# An antibody interface with Entamoeba ubiquitin-related modifier 1

A binder to the ubiquitin-related modifier 1 homolog of Entamoeba has to cover several kinds of chemistry at once. The site combines a tyrosine beside charged residues, a nonpolar stretch of prolines and isoleucines, and a C-terminal tail whose glycines offer only backbone. The problem is to bury the nonpolar surface without stranding polar groups. All structures and outcomes here are computed, so the verdicts reflect predictions and not measured affinities.

Target sequence: MVVKIELSGGLEYDAKTTHFEIEIGNIKTMRDVIHKIKEIQTGLAPIFTEESVIPGIIVLINDADWELVGMLDSEVHDGDVISLISSIHGG

Starting antibody Fv: VH: QVQLVQSGAEVKKPGASVKVSCETSGYDFTYDFLSWVRQAPGHGLEWMGWIRVDNGETNYAQKLQGRVTMTTDTSTSTAYMELRSLRSDDTAVYYCARLQFGLMLAEYWGQGTLVTVSS VL: DIQMTQSPSSVSASVGDRVTITCRASQGIDFGLAWFQHKPGKAPKLLIYAAEYLQSGVPSRFSGSGSGTDFTLTISSLQPEDFATYYCQQTGDKRLTFGQGTRLEIK

Predicted complex (target, then binder):
Amino acid sequence: MVVKIELSGGLEYDAKTTHFEIEIGNIKTMRDVIHKIKEIQTGLAPIFTEESVIPGIIVLINDADWELVGMLDSEVHDGDVISLISSIHGG
Amino acid sequence: QVQLVQSGAEVKKPGASVKVSCETSGYDFTYDFLSWVRQAPGHGLEWMGWIRVDNGETNYAQKLQGRVTMTTDTSTSTAYMELRSLRSDDTAVYYCARLQFGLMLAEYWGQGTLVTVSS
Amino acid sequence: DIQMTQSPSSVSASVGDRVTITCRASQGIDFGLAWFQHKPGKAPKLLIYAAEYLQSGVPSRFSGSGSGTDFTLTISSLQPEDFATYYCQQTGDKRLTFGQGTRLEIK
């Protein structure tokens, strides 16, 4: 049972991959997903703040902006696709 | 642990060229971006350019266009900066830095290389 | 290239003082601004990224603010190790220009 992470806009270079998976153990929310991302992809840690992401980062859960489904408190399920997209200039 | 180790100090005459190396370790070089920055005595930091390791793409400061060449050697995990047609105002400490591409962050730096240009 | 103008050029301050340094971009760079600390004989050190976010391991007395063209670095209570030169760098496009620097000296 996994959540899929997809990267674009230059983030794929910081993570050294275009995508990866996170196994769902006790992961229930996007907050849990982000905590796990920071553990396994240290190059991505700077995009995440305490409450959100830095300006210029887009977070999609199954192609919907996470602001529409609860941001950090959004529920995540087996097979969900999380897209992290940098729109910061310079890329 | 990420580490960038640069080549030693150099003394050059005007009109010559210099090639500074930056040997990296502690990470996978093939997905890396390297930035070069210099500081002349009594002056501030000046961004020189960056190179994308996997495809050789470069972006140079406008003032250095045509005089600078940045290259890499993936077999030795080493980045190079060559500056040609040296002038006395090219005397500076030259730094390499690992650049996070998506955020353009220079988190890790080499120790610096002093290049002195004098007649 | 985007030009970055820092103010002041230098400041003389005492341990415990609050210091504010400003940086202005010649055109809009949204939040694409980093702050660096530079001491003689050492490599520059990243302090702040995306205008206001602290780099890991940087003391909380450092803070950044601003967006667009006007940015500020604040040190809330100077410590002896904070005497250095500070630089802003724009990261809003691919040509990562620095400001001219602000020298922070002991009074």

Numbering runs sequentially along each chain. In the starting model, heavy-chain CDR-H1 and CDR-H2 meet target Y13 and K16, while the CDR-H3 backbone hydrogen-bonds to target D14 and S86. The light chain covers target P46, T49, I54 and P55 and reaches the tail. Each round modifies the best design so far, called the reference, and is compared with it.

## The edges of the site

Round 1 makes light-chain F31->S in CDR-L1, where the phenylalanine rests against target P55. Predicted binding is essentially unchanged, and the starting design remains the reference. Serine still contacts the proline, although heavy-chain F101 loses touch with target G91. An aromatic ring appears dispensable here.

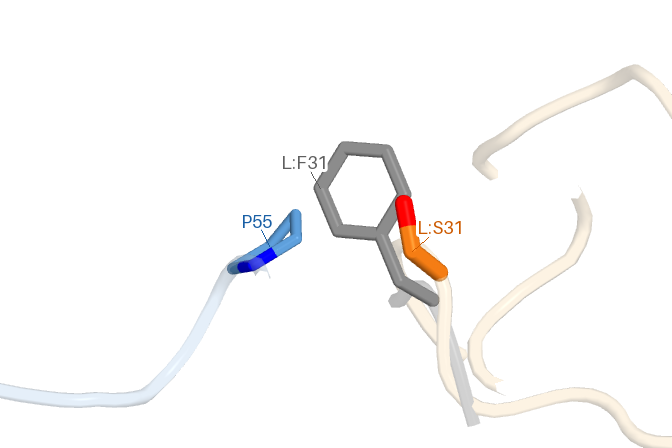
Light-chain F31->S beside target P55, with the old side chain in gray, the new one in orange and target residues in blue. Only one of the repeated predictions is pictured each time, with dashes for its possible hydrogen bonds; a bond that most other predictions lack is treated as absent in the text.

Round 2 combines light-chain T91->K and G92->Y, at two CDR-L3 residues that only graze target H89. The pair is disfavored by the calculation and is dropped. The complex cannot be modelled with confidence, so there are no new contacts to interpret. Two larger side chains may crowd the tail, but neither can be singled out.

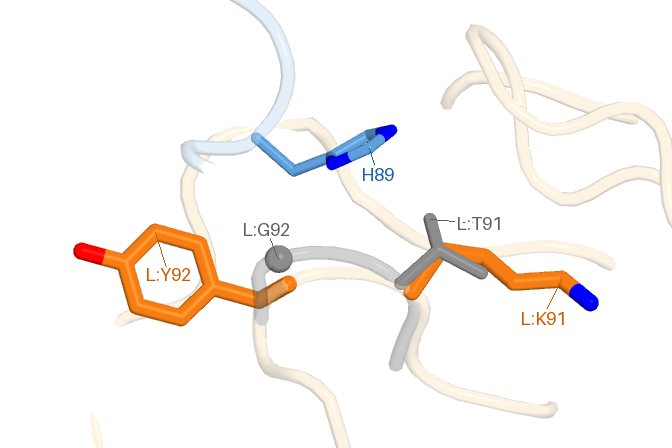
Light-chain T91->K and G92->Y near target H89.

Round 3 pairs heavy-chain D54->W with light-chain D30->N. The first aspartate, in CDR-H2, brushes target Y13, while the second, in CDR-L1, has no consistent partner. Predicted affinity is lower, and the reference stands. Again no reliable binding arrangement emerges, leaving it unclear whether the bulky indole, the loss of either charge or something else is responsible.

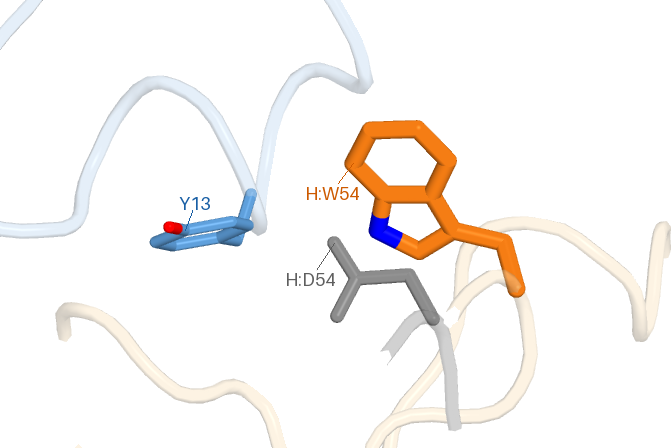
Heavy-chain D54->W near target Y13.

## CDR-H3 and the surface around target P46

Round 4 introduces heavy-chain Q100->M and light-chain K94->Y. The glutamine, in CDR-H3, lies against target D14 and hydrogen-bonds to the backbone of target G43, while the lysine, in CDR-L3, contacts target G91. The result is a better predicted binder and becomes the reference. Methionine gives up the hydrogen bond but spans target D14 and P46. Tyrosine keeps the contact with target G91, and both touches and hydrogen-bonds to target H89. Heavy-chain L103 also reaches target I54 and I88, while heavy-chain F101 leaves target G91. A flexible nonpolar chain plausibly suits the proline, and a phenol the histidine, but their contributions cannot be separated.

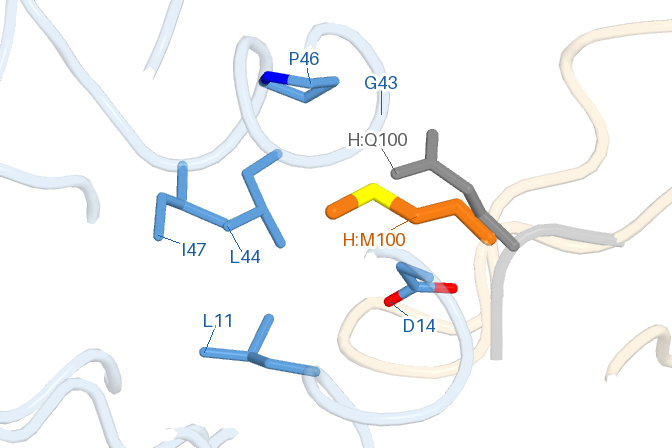
Heavy-chain Q100->M among target L11, D14, G43, L44, P46 and I47.

Round 5 makes heavy-chain E107->Q, at a CDR-H3 position in marginal contact with target P46. Predicted binding is improved, and the edit is carried forward. Glutamine touches the proline just as lightly, so the contacts do not explain the gain. Since the edit removes a negative charge with little change in size, it may ease repulsion from a target that is acidic overall, or lower the cost of shielding this position from water.

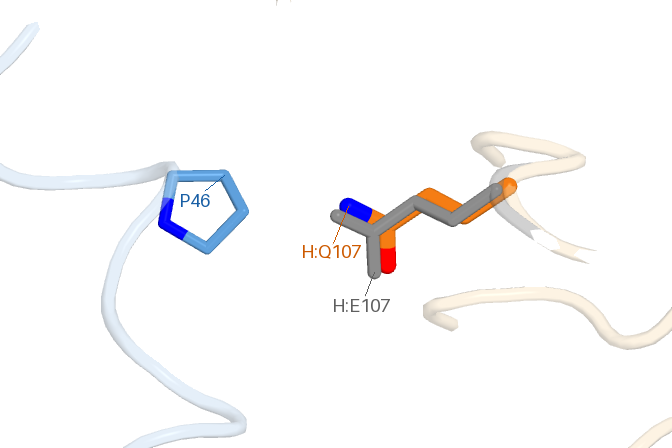
Heavy-chain E107->Q near target P46.

## The flanks at target P55, K16 and Y13

Round 6 tries light-chain F31->E, again replacing the ring that lies against target P55. This edit is predicted to be harmful and is not kept. Glutamate maintains the contact, but proline offers nothing to compensate a carboxylate. Because serine was tolerated, the charge is a likelier cause than the missing ring.

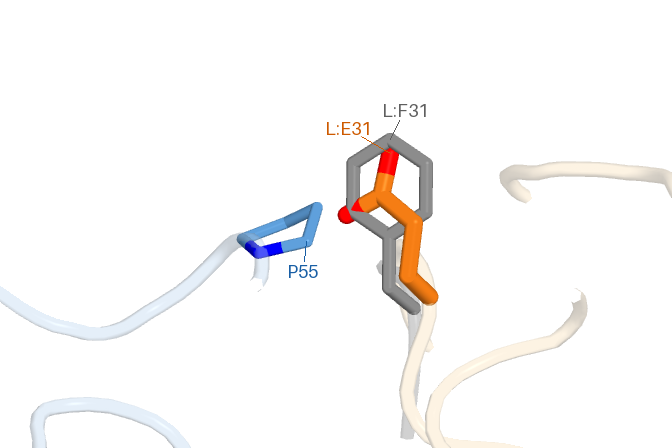
Light-chain F31->E beside target P55.

Round 7 joins heavy-chain Y27->D, at a CDR-H1 residue that skims target K16, with light-chain F31->M, opposite target P55. Predicted binding is reduced, so the reference is retained. The aspartate remains at the fringe of the lysine, and methionine makes only faint contact with the proline. Heavy-chain D32 gains a salt bridge to target K16, while light-chain Y49 loses contact with target I54. Looser nonpolar packing may outweigh the new ion pair, though either edit could be responsible.

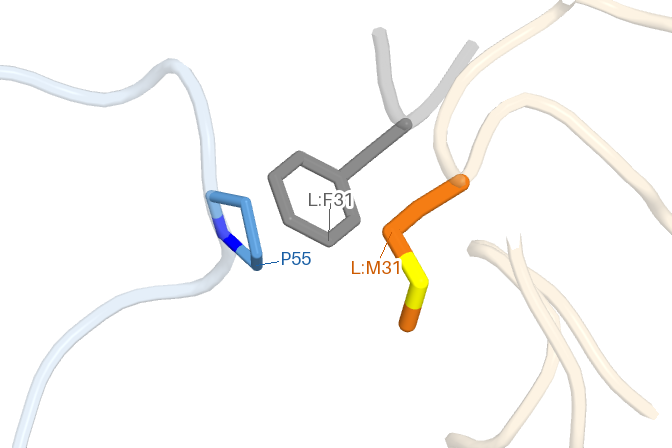
Light-chain F31->M beside target P55.

Round 8 makes heavy-chain F33->Y and light-chain Y49->E. The CDR-H1 phenylalanine sits against target Y13. The tyrosine, a framework residue, covers target P46 and I54 and hydrogen-bonds to the proline's backbone. Predicted affinity is much lower, and both edits are discarded. No dependable model of the complex is obtained. Putting a charge in place of a ring on a nonpolar patch is the more obvious chemical liability, but the added heavy-chain hydroxyl is not tested separately.

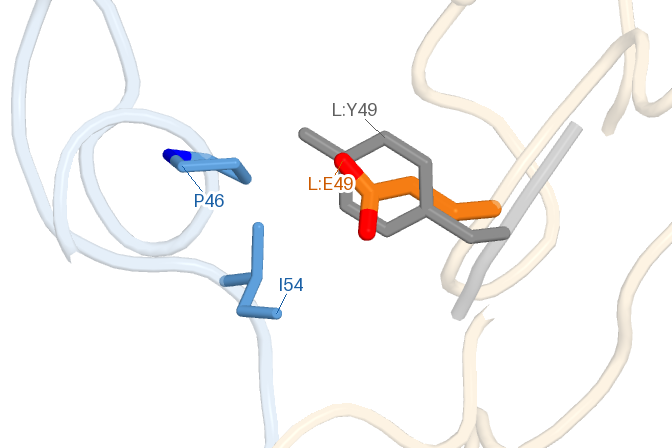
Light-chain Y49->E near target P46 and I54.

## The light chain and target I88

Round 9 makes light-chain T91->H, where threonine now lightly touches target I88 and H89. The calculation favors this design, which becomes the reference. Histidine settles against target I88, although heavy-chain L103 loses contact with target P46. The compact ring probably fills space beside the isoleucine that threonine leaves open.

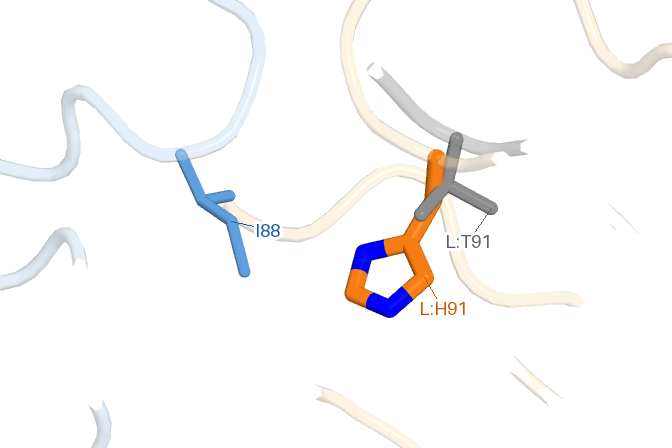
Light-chain T91->H beside target I88.

Round 10 tests light-chain G32->A, at a CDR-L1 glycine just within reach of target I88. The edit is predicted to be harmless but brings no clear gain, so it is not adopted. Alanine contacts the isoleucine, as does heavy-chain L103. There seems to be room for a methyl group, yet more contact need not mean better predicted binding.

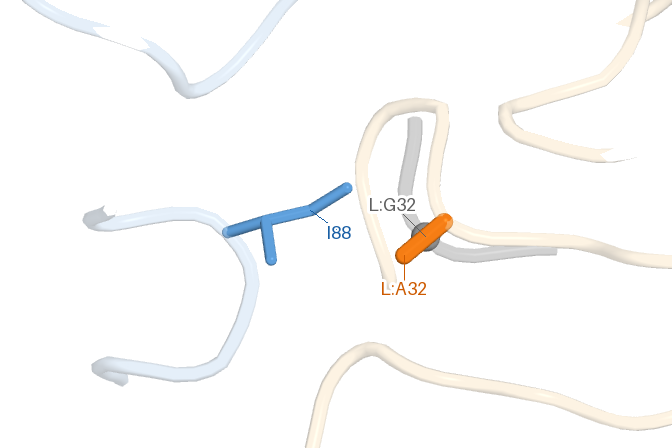
Light-chain G32->A beside target I88.

Round 11 makes light-chain G92->A, at a glycine that loosely borders target I88, H89 and G90. Predicted affinity is about the same, and the reference keeps its glycine. Alanine meets the same residues just as loosely, suggesting that the loop accepts a small side chain without making use of it.

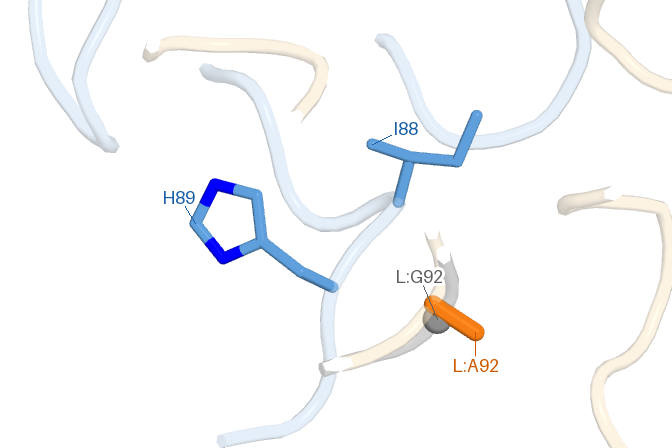
Light-chain G92->A near target I88 and H89.

Round 12 tries light-chain H91->Y, replacing the imidazole that rests on target I88. This is a far poorer predicted binder, and histidine stays. Tyrosine hardly reaches the isoleucine, and target H89 loses its hydrogen bonds with light-chain Y94 and the backbone of heavy-chain G102. Heavy-chain F33 also parts from target Y13, while heavy-chain F101 picks up target G10. The longer ring probably fits poorly and displaces the tail, with effects across the interface.

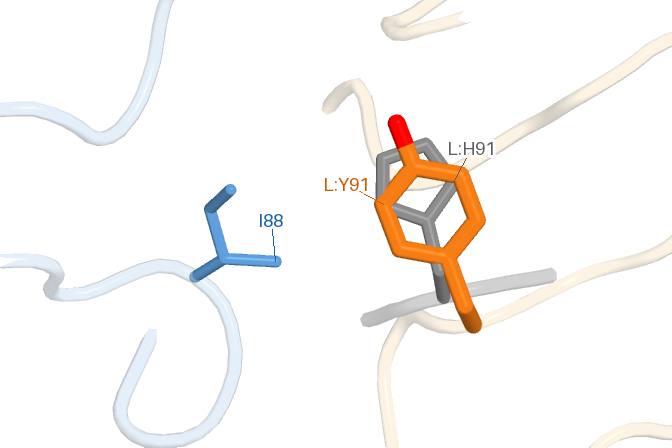
Light-chain H91->Y beside target I88.

## The patch from target P46 to P55

Round 13 combines heavy-chain M100->L with light-chain Y53->W. Methionine bridges target D14 and P46, and the CDR-L2 tyrosine lies across target T49, I54 and P55. Predicted binding is reduced, and neither edit is retained. Leucine keeps target D14 but misses P46, while tryptophan keeps target T49 and I54 but misses P55. Heavy-chain D28 also loses contact with target K16. Both replacements preserve the general chemistry, so shape may be the difficulty, although the cost cannot be assigned to either one.

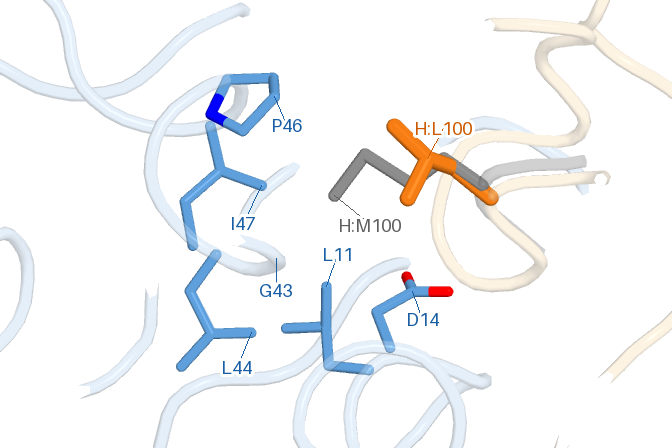
Heavy-chain M100->L among target L11, D14, G43, L44, P46 and I47.

Round 14 makes light-chain Y53->L alone, removing the same ring from target T49, I54 and P55. The edit is strongly disfavored by the calculation, and the reference holds. Of those partners, leucine retains only target T49. The backbone hydrogen bond from heavy-chain G102 to target H89 disappears, and target K16 exchanges its contact with heavy-chain D28 for a salt bridge with heavy-chain D32. Together with the tryptophan variant, this suggests that the patch suits tyrosine's particular outline more than hydrophobicity in general.

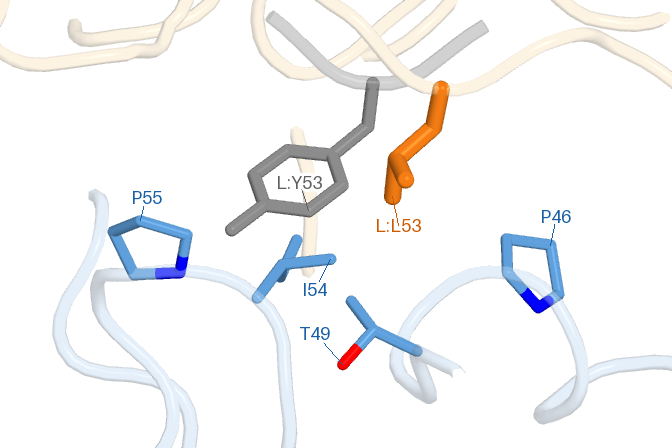
Light-chain Y53->L near target P46, T49, I54 and P55.

## CDR-L3 and the target's terminal residues

Round 15 pairs light-chain G92->K with Y94->F. The glycine sits loosely beside the tail, while the tyrosine contacts target H89 and G91 and hydrogen-bonds to the histidine. Predicted affinity is lower, so the pair is set aside. Phenylalanine keeps the packing but cannot form that bond. Lysine hydrogen-bonds to the backbone of target I88, and the isoleucine loses light-chain H91 while gaining heavy-chain L103. The backbone of heavy-chain F101 also bonds to target H89. These additions apparently fail to offset the missing hydroxyl, the disturbed histidine packing, or both.

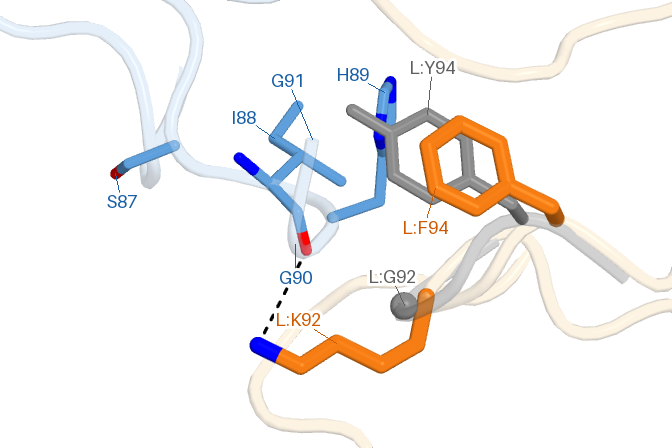
Light-chain Y94->F and G92->K beside target S87, I88, H89, G90 and G91.

Round 16 makes heavy-chain Y31->E and light-chain G92->Y. The CDR-H1 tyrosine lies against target K16, and the glycine skirts target I88, H89 and G90. Predicted binding is sharply reduced, and the reference is unaltered. Glutamate makes a backbone hydrogen bond with target K16 but no salt bridge. The new tyrosine contacts target G90, and their backbones hydrogen-bond. Heavy-chain L103 gains target P46 and I88, but heavy-chain D28 loses target K16 and light-chain H91 again loses target I88. That recurring loss suggests that bulk at light-chain position 92 disturbs its neighbor, although removing the heavy-chain ring may matter too.

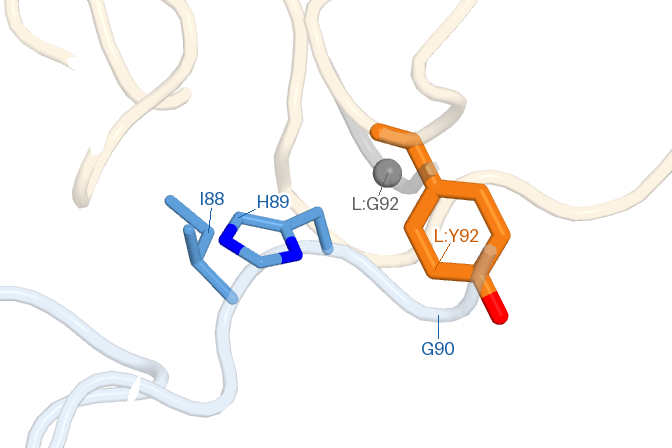
Light-chain G92->Y beside target I88, H89 and G90.

## What the predictions favor

The best design is the reference established in round 9, carrying heavy-chain Q100->M and E107->Q and light-chain T91->H and K94->Y. It is a far better predicted binder than the starting antibody, although its modelled interface is only moderately confident.

Final sequence: VH: QVQLVQSGAEVKKPGASVKVSCETSGYDFTYDFLSWVRQAPGHGLEWMGWIRVDNGETNYAQKLQGRVTMTTDTSTSTAYMELRSLRSDDTAVYYCARLMFGLMLAQYWGQGTLVTVSS VL: DIQMTQSPSSVSASVGDRVTITCRASQGIDFGLAWFQHKPGKAPKLLIYAAEYLQSGVPSRFSGSGSGTDFTLTISSLQPEDFATYYCQQHGDYRLTFGQGTRLEIK

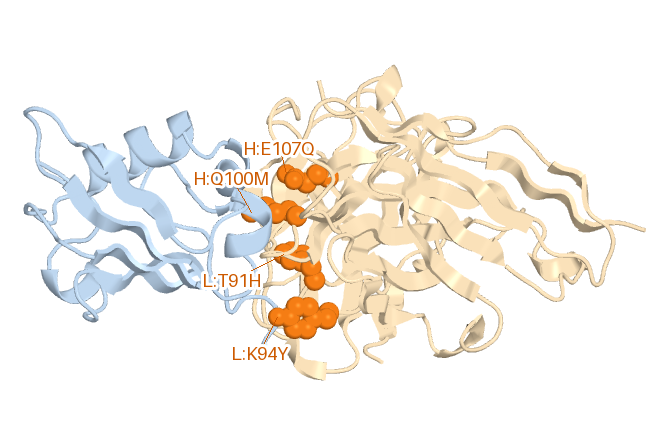
The whole final complex, with the target in pale blue, the binder in pale orange and side chains that differ from the start as orange spheres.

On the patch formed by target P46, T49, I54 and P55, the predictions favor tyrosine at light-chain position 53 and, on less direct evidence, at 49. At the tail they favor a compact histidine at light-chain position 91 against target I88. Tyrosine at light-chain position 94 for target H89 and methionine at heavy-chain position 100 for target D14 and P46 are favored as a pair. Heavy-chain position 107 is better neutral than acidic. The model also retains heavy-chain F33, R52 and F101 around target Y13, heavy-chain Y31 against target K16, and the CDR-H3 backbone hydrogen bonds, though their individual contributions are untested.

The predictions argue against glutamate at light-chain position 31, leucine at 53 and tyrosine at 91. Light-chain position 92 is safest as glycine or alanine, since every design with a large residue there is disfavored, albeit always alongside another edit. Overall, the calculation favors uncharged side chains that fit the nonpolar surface closely and preserve the hydrogen bonds to target H89.